# Substitutions in an antibody Fv modelled against NagR

The target was the gntR-type helix-turn-helix domain of the *Bacillus subtilis* transcriptional repressor NagR.

Target sequence: IPIYYQIMEQLKTQIKNGELQPDMPLPSEREYAEQFGISRMTVRQALSNLVNEGLLYRLKGRGTFVSKP

Starting Fv, with VH and VL each numbered sequentially: VH: QVQLQQSGPRLVRPSQTLSLTCAISGDSVSLFNVQWSWIRQSPSRGLEWLGRTRYLSKWVNDYAVSVKSRITVNPDTSRNQFTLQLNSVTPEDTALYYCARLYLIIAPGSKPYFDYWGQGTLVTVSS VL: QSALTQPASVSGSPGQSITISCTGTSSDIGDDDGVNWYQQHPDKAPKVLLYEVSKRPSGVSSRFSGSKSGNTASLTISGLQAEDQADYHCSSFTDKNTIVFGGGTKLTVL

Predicted complex (target, then binder):
Amino acid sequence: IPIYYQIMEQLKTQIKNGELQPDMPLPSEREYAEQFGISRMTVRQALSNLVNEGLLYRLKGRGTFVSKP
Amino acid sequence: QVQLQQSGPRLVRPSQTLSLTCAISGDSVSLFNVQWSWIRQSPSRGLEWLGRTRYLSKWVNDYAVSVKSRITVNPDTSRNQFTLQLNSVTPEDTALYYCARLYLIIAPGSKPYFDYWGQGTLVTVSS
Amino acid sequence: QSALTQPASVSGSPGQSITISCTGTSSDIGDDDGVNWYQQHPDKAPKVLLYEVSKRPSGVSSRFSGSKSGNTASLTISGLQAEDQADYHCSSFTDKNTIVFGGGTKLTVL
């Protein structure tokens, strides 16, 4: 199972369980990559996919955030 | 539902190796936002963290200083489990042993907490 | 000997509030928010009450609250109930990438 898909599934679970609340920031792509030893491109792919699904949103210059339901 | 099921012997002779297994259901041992730990509990010492294994693009282990020379924690992805080996045990290693999952919420500056525990295994070290 | 110091026991009556302290060195507890609290009933595994000093996982009552000042963290239980009678353990992440626990506190509900 690709690592980017594992990232997506864990974020979806934490959003579904209310552990990540609407408008909460996620770690930056660099911070995330460093913490888990994963390439920045893999993290970016996962986050971009979730933005496209509407589960996350981006604010230019501010980062990636959890969407409202 | 995530469940941790422990197995292993309850009596171990001094100088032998204590080996315990923690089987995981409802989740994968290789999940990147979790870490897998062994913790023991005795009346004289309370809860004592022994060590963990975690996946950071490869498996990485961290051990308590008190047992670092004698301990190994190993993941087994094919059986979806992880093990404890504690070498050269003495009666002071008699304790209730738990396996537990360290769970991380993926947010800036987050710290993990133990969210699931095994049922506990009382291991007696005596002749 | 535990790295984090907790009182051995505390007691309170139903409806009261009580506080349990957890004190360590700066290297064991420090400036970060890595203090967790666990409740343990007899013959059961511990269960998380608070993480990151004051955050509650889903399903944990708001009667449990936490704070930290310097090297001392505190768990406060308001509106004591009989089922709160248990052992309470703090834990923290050290600056050496290890985990330490307090000695535990036995709470008696009178």

Every structure and binding outcome here came from prediction, and none from measurement.

## Asparagine in place of VH Tyr103

With asparagine in place of Tyr103 in CDR-H3, the predicted association with NagR deteriorated sharply. The tyrosine had hydrogen-bonded to target Gln14 and Glu19 and rested against both. Asparagine can also form hydrogen bonds, but was probably too short to span those partners. The design could not be placed reliably on the target, and Tyr103 stayed.

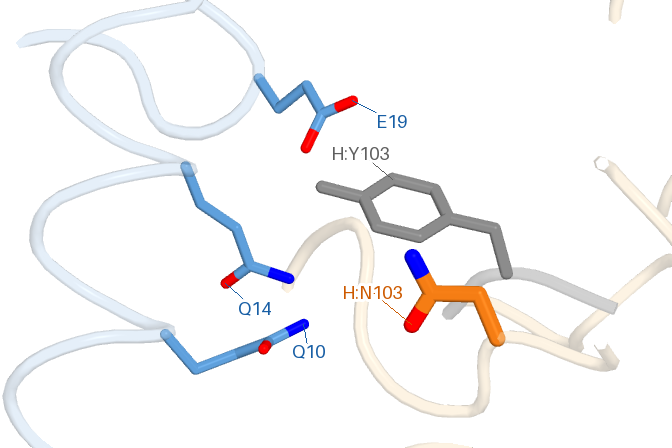
Asparagine (orange) in place of VH Tyr103 (gray), with target Gln10, Gln14 and Glu19 in blue. Here and below, any dashes link polar atoms that lie close in one sampled model; only those that persist from model to model count as bonds in the text.

## Glutamine in place of VH Ser30

Given glutamine in place of Ser30 in CDR-H1, predicted binding stayed about level. The serine had made no consistent contact, and the longer glutamine only grazed target Gln6. Nearby, VH Phe32 gained contact with target Ile38, while target Gln10 lost its packing against VH Leu31 and its hydrogen bond to VH Asn33. These shifts may have cancelled out, and the parent sequence, the best so far, was unchanged.

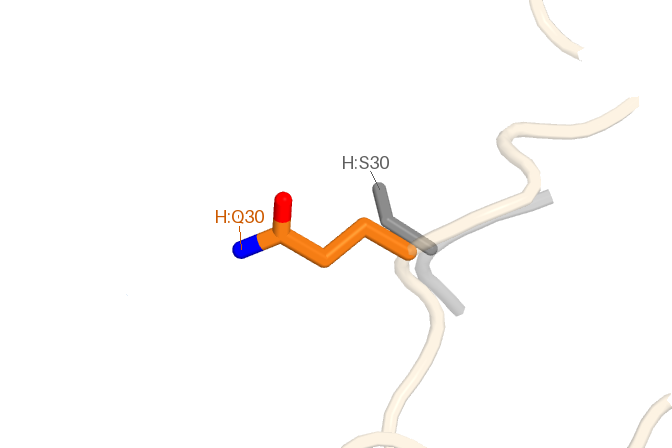
Glutamine in place of VH Ser30, with no target residue near enough to be shown.

## Valine in place of VH Ile106 and threonine in place of VH Pro108

Introducing valine in place of Ile106 and threonine in place of Pro108, both in CDR-H3, greatly decreased the computed affinity. Ile106 had nestled among target Leu11, Gln14, Pro27 and Tyr32, with a backbone hydrogen bond to Gln14, while Pro108 had lain along target Pro25, Leu26 and Pro27. No trustworthy complex emerged. Lost nonpolar surface or a looser loop could have been responsible, but this design could not separate the substitutions, and both were dropped.

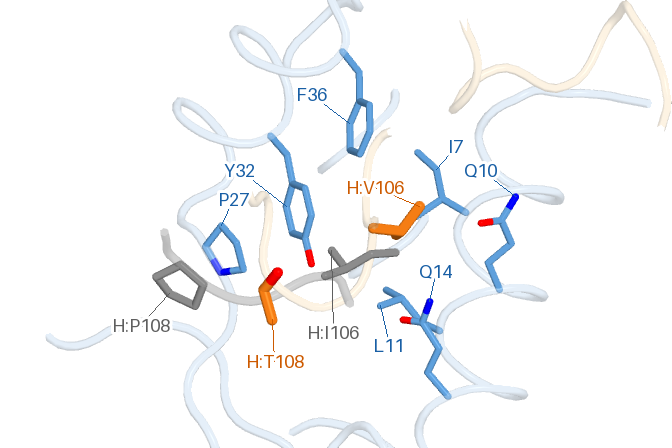
Valine in place of VH Ile106 and threonine in place of VH Pro108, with target residues including Leu11, Gln14, Pro27 and Tyr32.

## Isoleucine in place of VH Leu56

Isoleucine in place of Leu56 in CDR-H2 moved predicted binding up relative to the parent sequence. Both side chains leaned against target Phe36, so the contacts did not explain the gain. Branching closer to the backbone may have fitted the aromatic ring more snugly. Ile56 was carried forward.

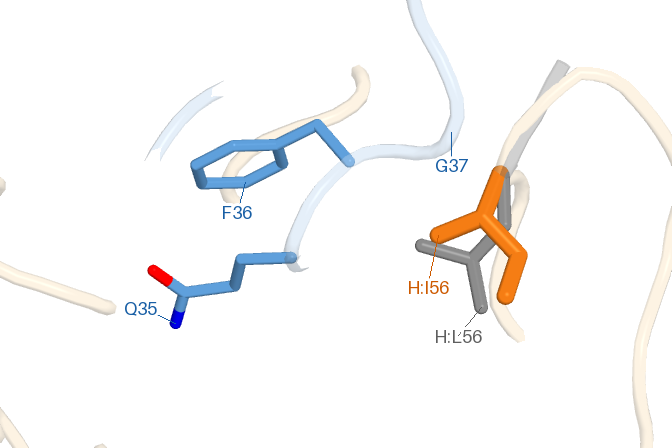
Isoleucine in place of VH Leu56, with target Gln35, Phe36 and Gly37.

## Leucine in place of VH Ile106 and asparagine in place of VL Asp32

When given leucine in place of VH Ile106 and asparagine in place of VL Asp32, the Fv was expected to bind better. Leucine kept the contacts with target Leu11, Gln14 and Tyr32, exchanged Pro27 for Phe36, and added a backbone hydrogen bond to Tyr32 alongside that to Gln14. Its neighbour, VH Ile105, lost touch with target Leu20.

The VL residue, in CDR-L1, made no consistent target contact in either form. That made leucine the likelier cause, although an indirect effect of removing the negative charge could not be excluded. Both substitutions entered the parent sequence.

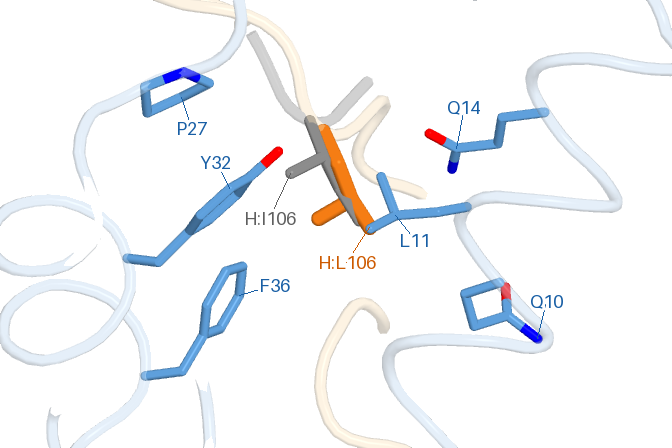
Leucine in place of VH Ile106, with target Gln10, Leu11, Gln14, Pro27, Tyr32 and Phe36.

## Serine in place of VH Phe32

With serine in place of Phe32 in CDR-H1, the modelled association became far weaker. The ring had covered a helical surface formed by target Ile3, Gln6, Ile7, Gln10 and Phe36, of which serine reached only Phe36. A small polar side chain presumably left much of that hydrophobic surface exposed. Phe32 was retained.

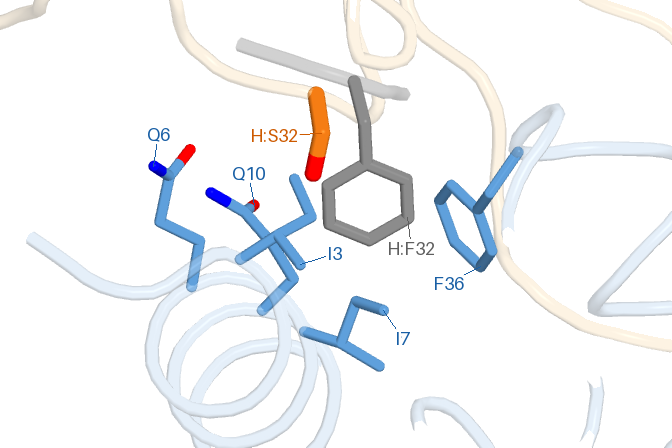
Serine in place of VH Phe32, with target Ile3, Gln6, Ile7, Gln10 and Phe36.

## Glutamine in place of VH Leu104 and lysine in place of VH Pro108

Predicted binding, given glutamine in place of Leu104 and lysine in place of Pro108 in CDR-H3, dropped. Leu104 had contacted target Phe36 and made a backbone hydrogen bond to Gln14, and glutamine traded both for a hydrogen bond to target Gln35. Lysine kept proline's packing against target Pro27, though not against Pro25 or Leu26, and formed a main-chain hydrogen bond with Pro25 and a salt bridge with Glu31. The new polar interactions apparently did not repay the losses, and the pair was set aside.

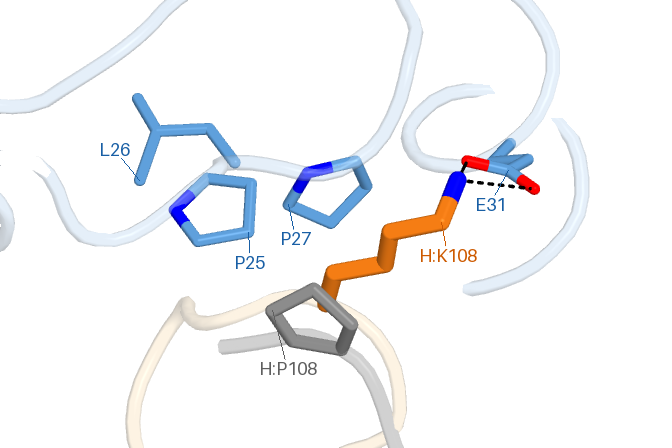
Lysine in place of VH Pro108, with target Pro25, Leu26, Pro27 and Glu31.

## Asparagine in place of VH Leu31 and histidine in place of VH Leu104

Introducing asparagine in place of Leu31 in CDR-H1 and histidine in place of Leu104 cut the predicted affinity severely. The leucines had sat against target Gln10 and Phe36, respectively. More polar replacements may have suited that packing poorly, but the modelled complex was too uncertain to show new contacts or apportion blame. Neither was kept.

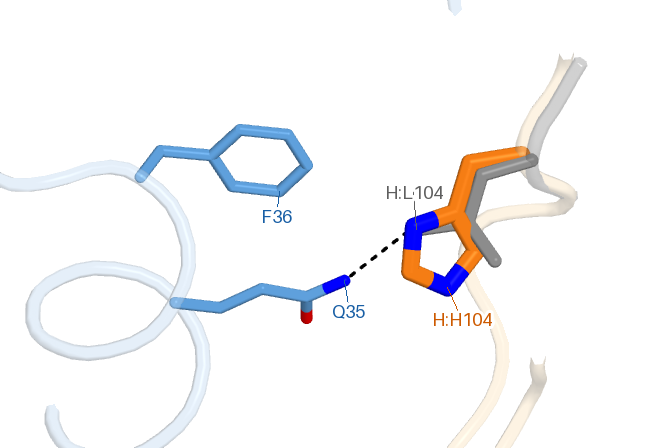
Histidine in place of VH Leu104, with target Gln35 and Phe36.

## Lysine in place of VH Leu31 and serine in place of VH Ala107

Lysine in place of Leu31, together with serine in place of Ala107 in CDR-H3, brought computed binding below that of the parent sequence. Where leucine had rested on target Gln10, lysine only brushed Gln6 and Gln10. Where alanine had fitted against target Met24, serine only skimmed Leu20, Met24 and Pro27. VH Phe32 also lost contact with target Gln10, though it gained a backbone hydrogen bond to Gln6. Looser packing at either site could have explained the decline, and both substitutions were discarded.

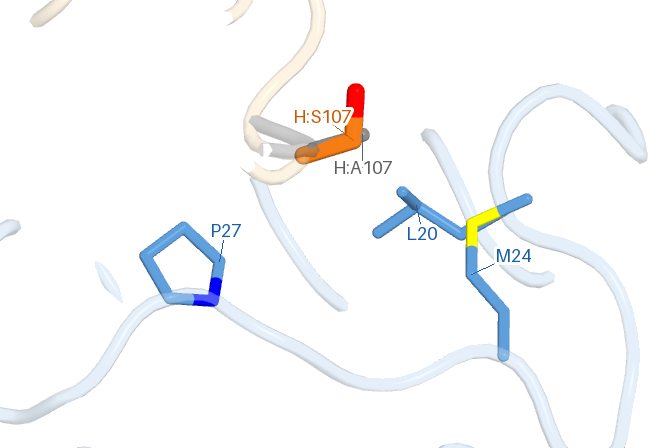
Serine in place of VH Ala107, with target Leu20, Met24 and Pro27.

## Valine in place of VH Leu106

Given valine in place of Leu106, the Fv was expected to bind far worse, and its position on NagR became uncertain. Leucine had filled the space among target Leu11, Gln14, Tyr32 and Phe36. Since isoleucine, which branches like valine, had been accommodated there, the likelier problem was valine's shorter reach. This also suggested that valine could have accounted for the earlier loss alongside VH Thr108. Leu106 stayed.

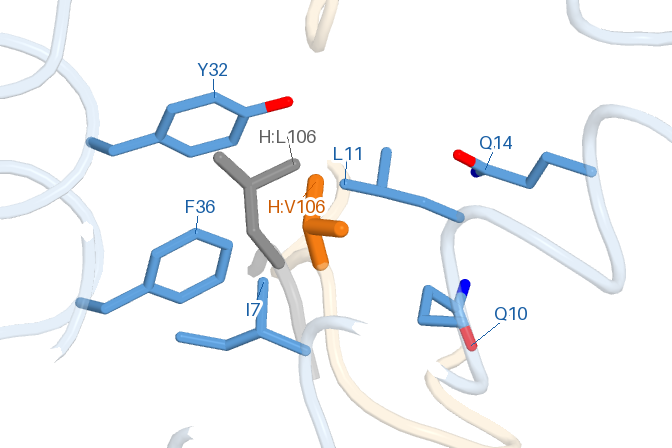
Valine in place of VH Leu106, with the old binder superposed on the new pose and target Ile7, Gln10, Leu11, Gln14, Tyr32 and Phe36 shown.

## Methionine in place of VH Ala107

With methionine in place of Ala107, the predicted association deteriorated steeply. Alanine had tucked against target Met24, whereas the methionine design gave no dependable binding geometry. There was probably too little room for a long side chain, even a hydrophobic one, and alanine was kept.

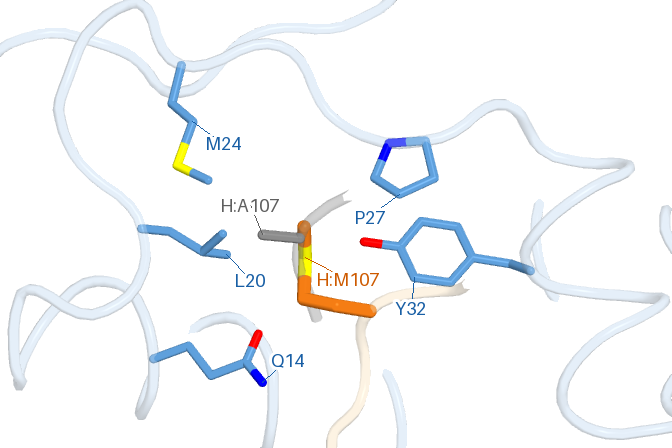
Methionine in place of VH Ala107, with target Gln14, Leu20, Met24, Pro27 and Tyr32.

## Leucine in place of VH Tyr103

Modelled binding, given leucine in place of Tyr103, fell. The leucine side chain could not reproduce the hydrogen bonds to target Gln14 and Glu19, and made only glancing contact with them and with Gln10. Elsewhere, VH Tyr113 gained a hydrogen bond to target Glu19, and VH Leu31 and Phe32 reached target Gln6 and Ile38, respectively. VH Ile56, however, came away from target Phe36, and VH Pro108 from target Pro25. Taken with the asparagine design, this suggested that the position needed both length and a polar tip. Tyrosine remained.

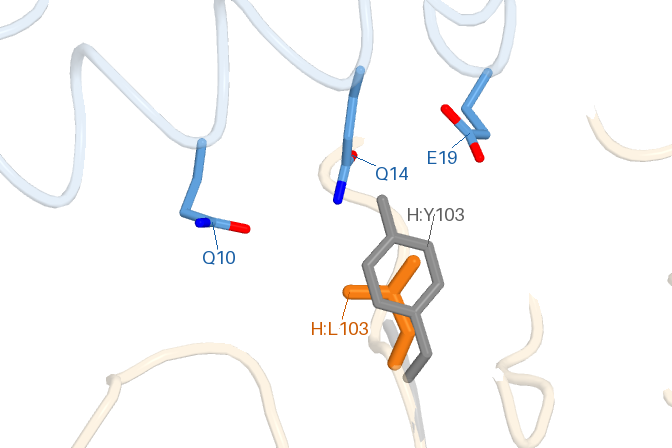
Leucine in place of VH Tyr103, with target Gln10, Gln14 and Glu19.

## Lysine in place of VH Pro108

Introducing lysine in place of Pro108 on its own increased the predicted affinity. Lysine preserved the packing along target Pro25, Leu26 and Pro27 while adding the main-chain hydrogen bond with Pro25 and the salt bridge with Glu31. VH Ile105 also regained target Leu20. Unlike proline, lysine has a backbone NH and a positive charge at the end of a long aliphatic stem, which plausibly suited this nonpolar loop and the acid beside it.

Lys108 joined the parent sequence. The earlier lysine-bearing design differed only by glutamine in place of VH Leu104, so its loss could now be traced to that glutamine.

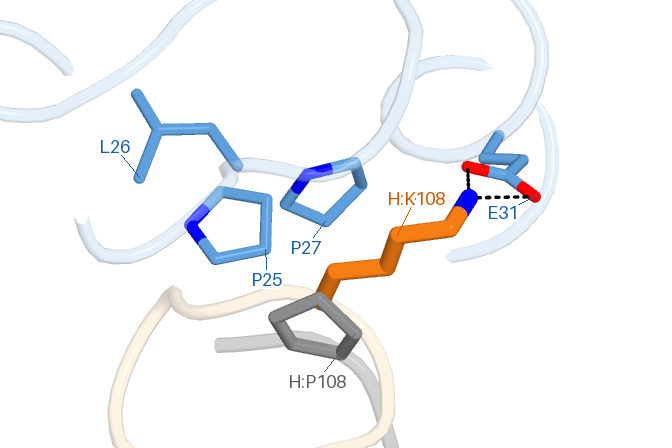
Lysine in place of VH Pro108, with target Pro25, Leu26, Pro27 and Glu31.

## Isoleucine in place of VH Phe32

Isoleucine in place of Phe32 left predicted binding roughly flat against the parent sequence. Like the ring, it contacted target Ile3, Gln6, Ile7, Gln10 and Phe36. VH Ser57 switched from resting against target Gly37 to hydrogen-bonding with its backbone, while VH Leu104 and Leu106 lost packing against target Phe36 and Gln14, respectively. Set beside the serine design, this implied that hydrophobic bulk mattered more here than aromaticity. The parent sequence kept Phe32.

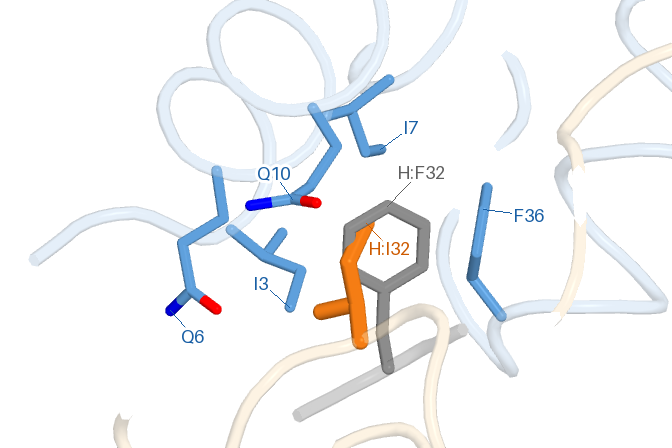
Isoleucine in place of VH Phe32, with target Ile3, Gln6, Ile7, Gln10 and Phe36.

## The design with VH Ile56, Leu106 and Lys108 and VL Asn32

The best design of the series carried these four substitutions. It was predicted to bind far better than the starting Fv, through a confidently modelled interface formed by VH.

Final sequence: VH: QVQLQQSGPRLVRPSQTLSLTCAISGDSVSLFNVQWSWIRQSPSRGLEWLGRTRYISKWVNDYAVSVKSRITVNPDTSRNQFTLQLNSVTPEDTALYYCARLYLILAKGSKPYFDYWGQGTLVTVSS VL: QSALTQPASVSGSPGQSITISCTGTSSDIGDNDGVNWYQQHPDKAPKVLLYEVSKRPSGVSSRFSGSKSGNTASLTISGLQAEDQADYHCSSFTDKNTIVFGGGTKLTVL

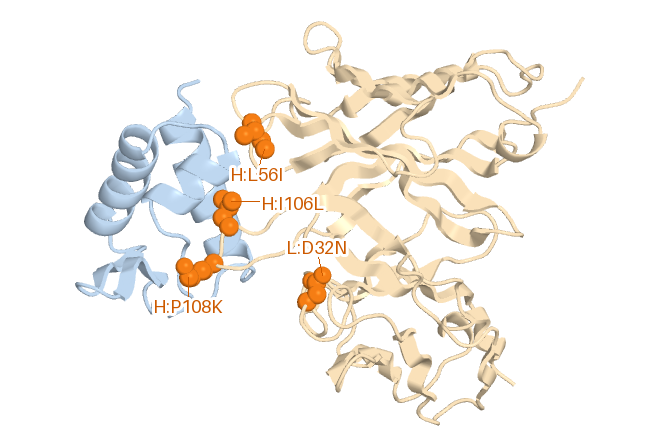
The whole final complex, with NagR in pale blue, the Fv in pale orange and the side chains that differ from the start as orange spheres.

## What the predictions favored against NagR

The predictions favored well-fitted hydrophobic side chains over the target's helices. These were phenylalanine or isoleucine at VH 32 across target Ile3, Ile7 and Phe36, isoleucine at VH 56 and leucine at VH 104 against Phe36, and leucine at VH 106 among Leu11, Tyr32 and Phe36, although leucine's advantage over isoleucine there was seen only together with VL Asn32. Around that core they favored long side chains with polar ends, with VH Tyr103 reaching target Gln14 and Glu19, and VH Lys108 running along Pro25 to Pro27 to meet Glu31.

They disfavored a small polar residue at VH 32, shorter side chains at VH 103 or 106, a bulky one at VH 107, and glutamine at VH 104. Polar replacements for VH Leu31 also fared poorly, but were tried only in pairs. Overall, new polar contacts were favored when the existing hydrophobic packing survived alongside them.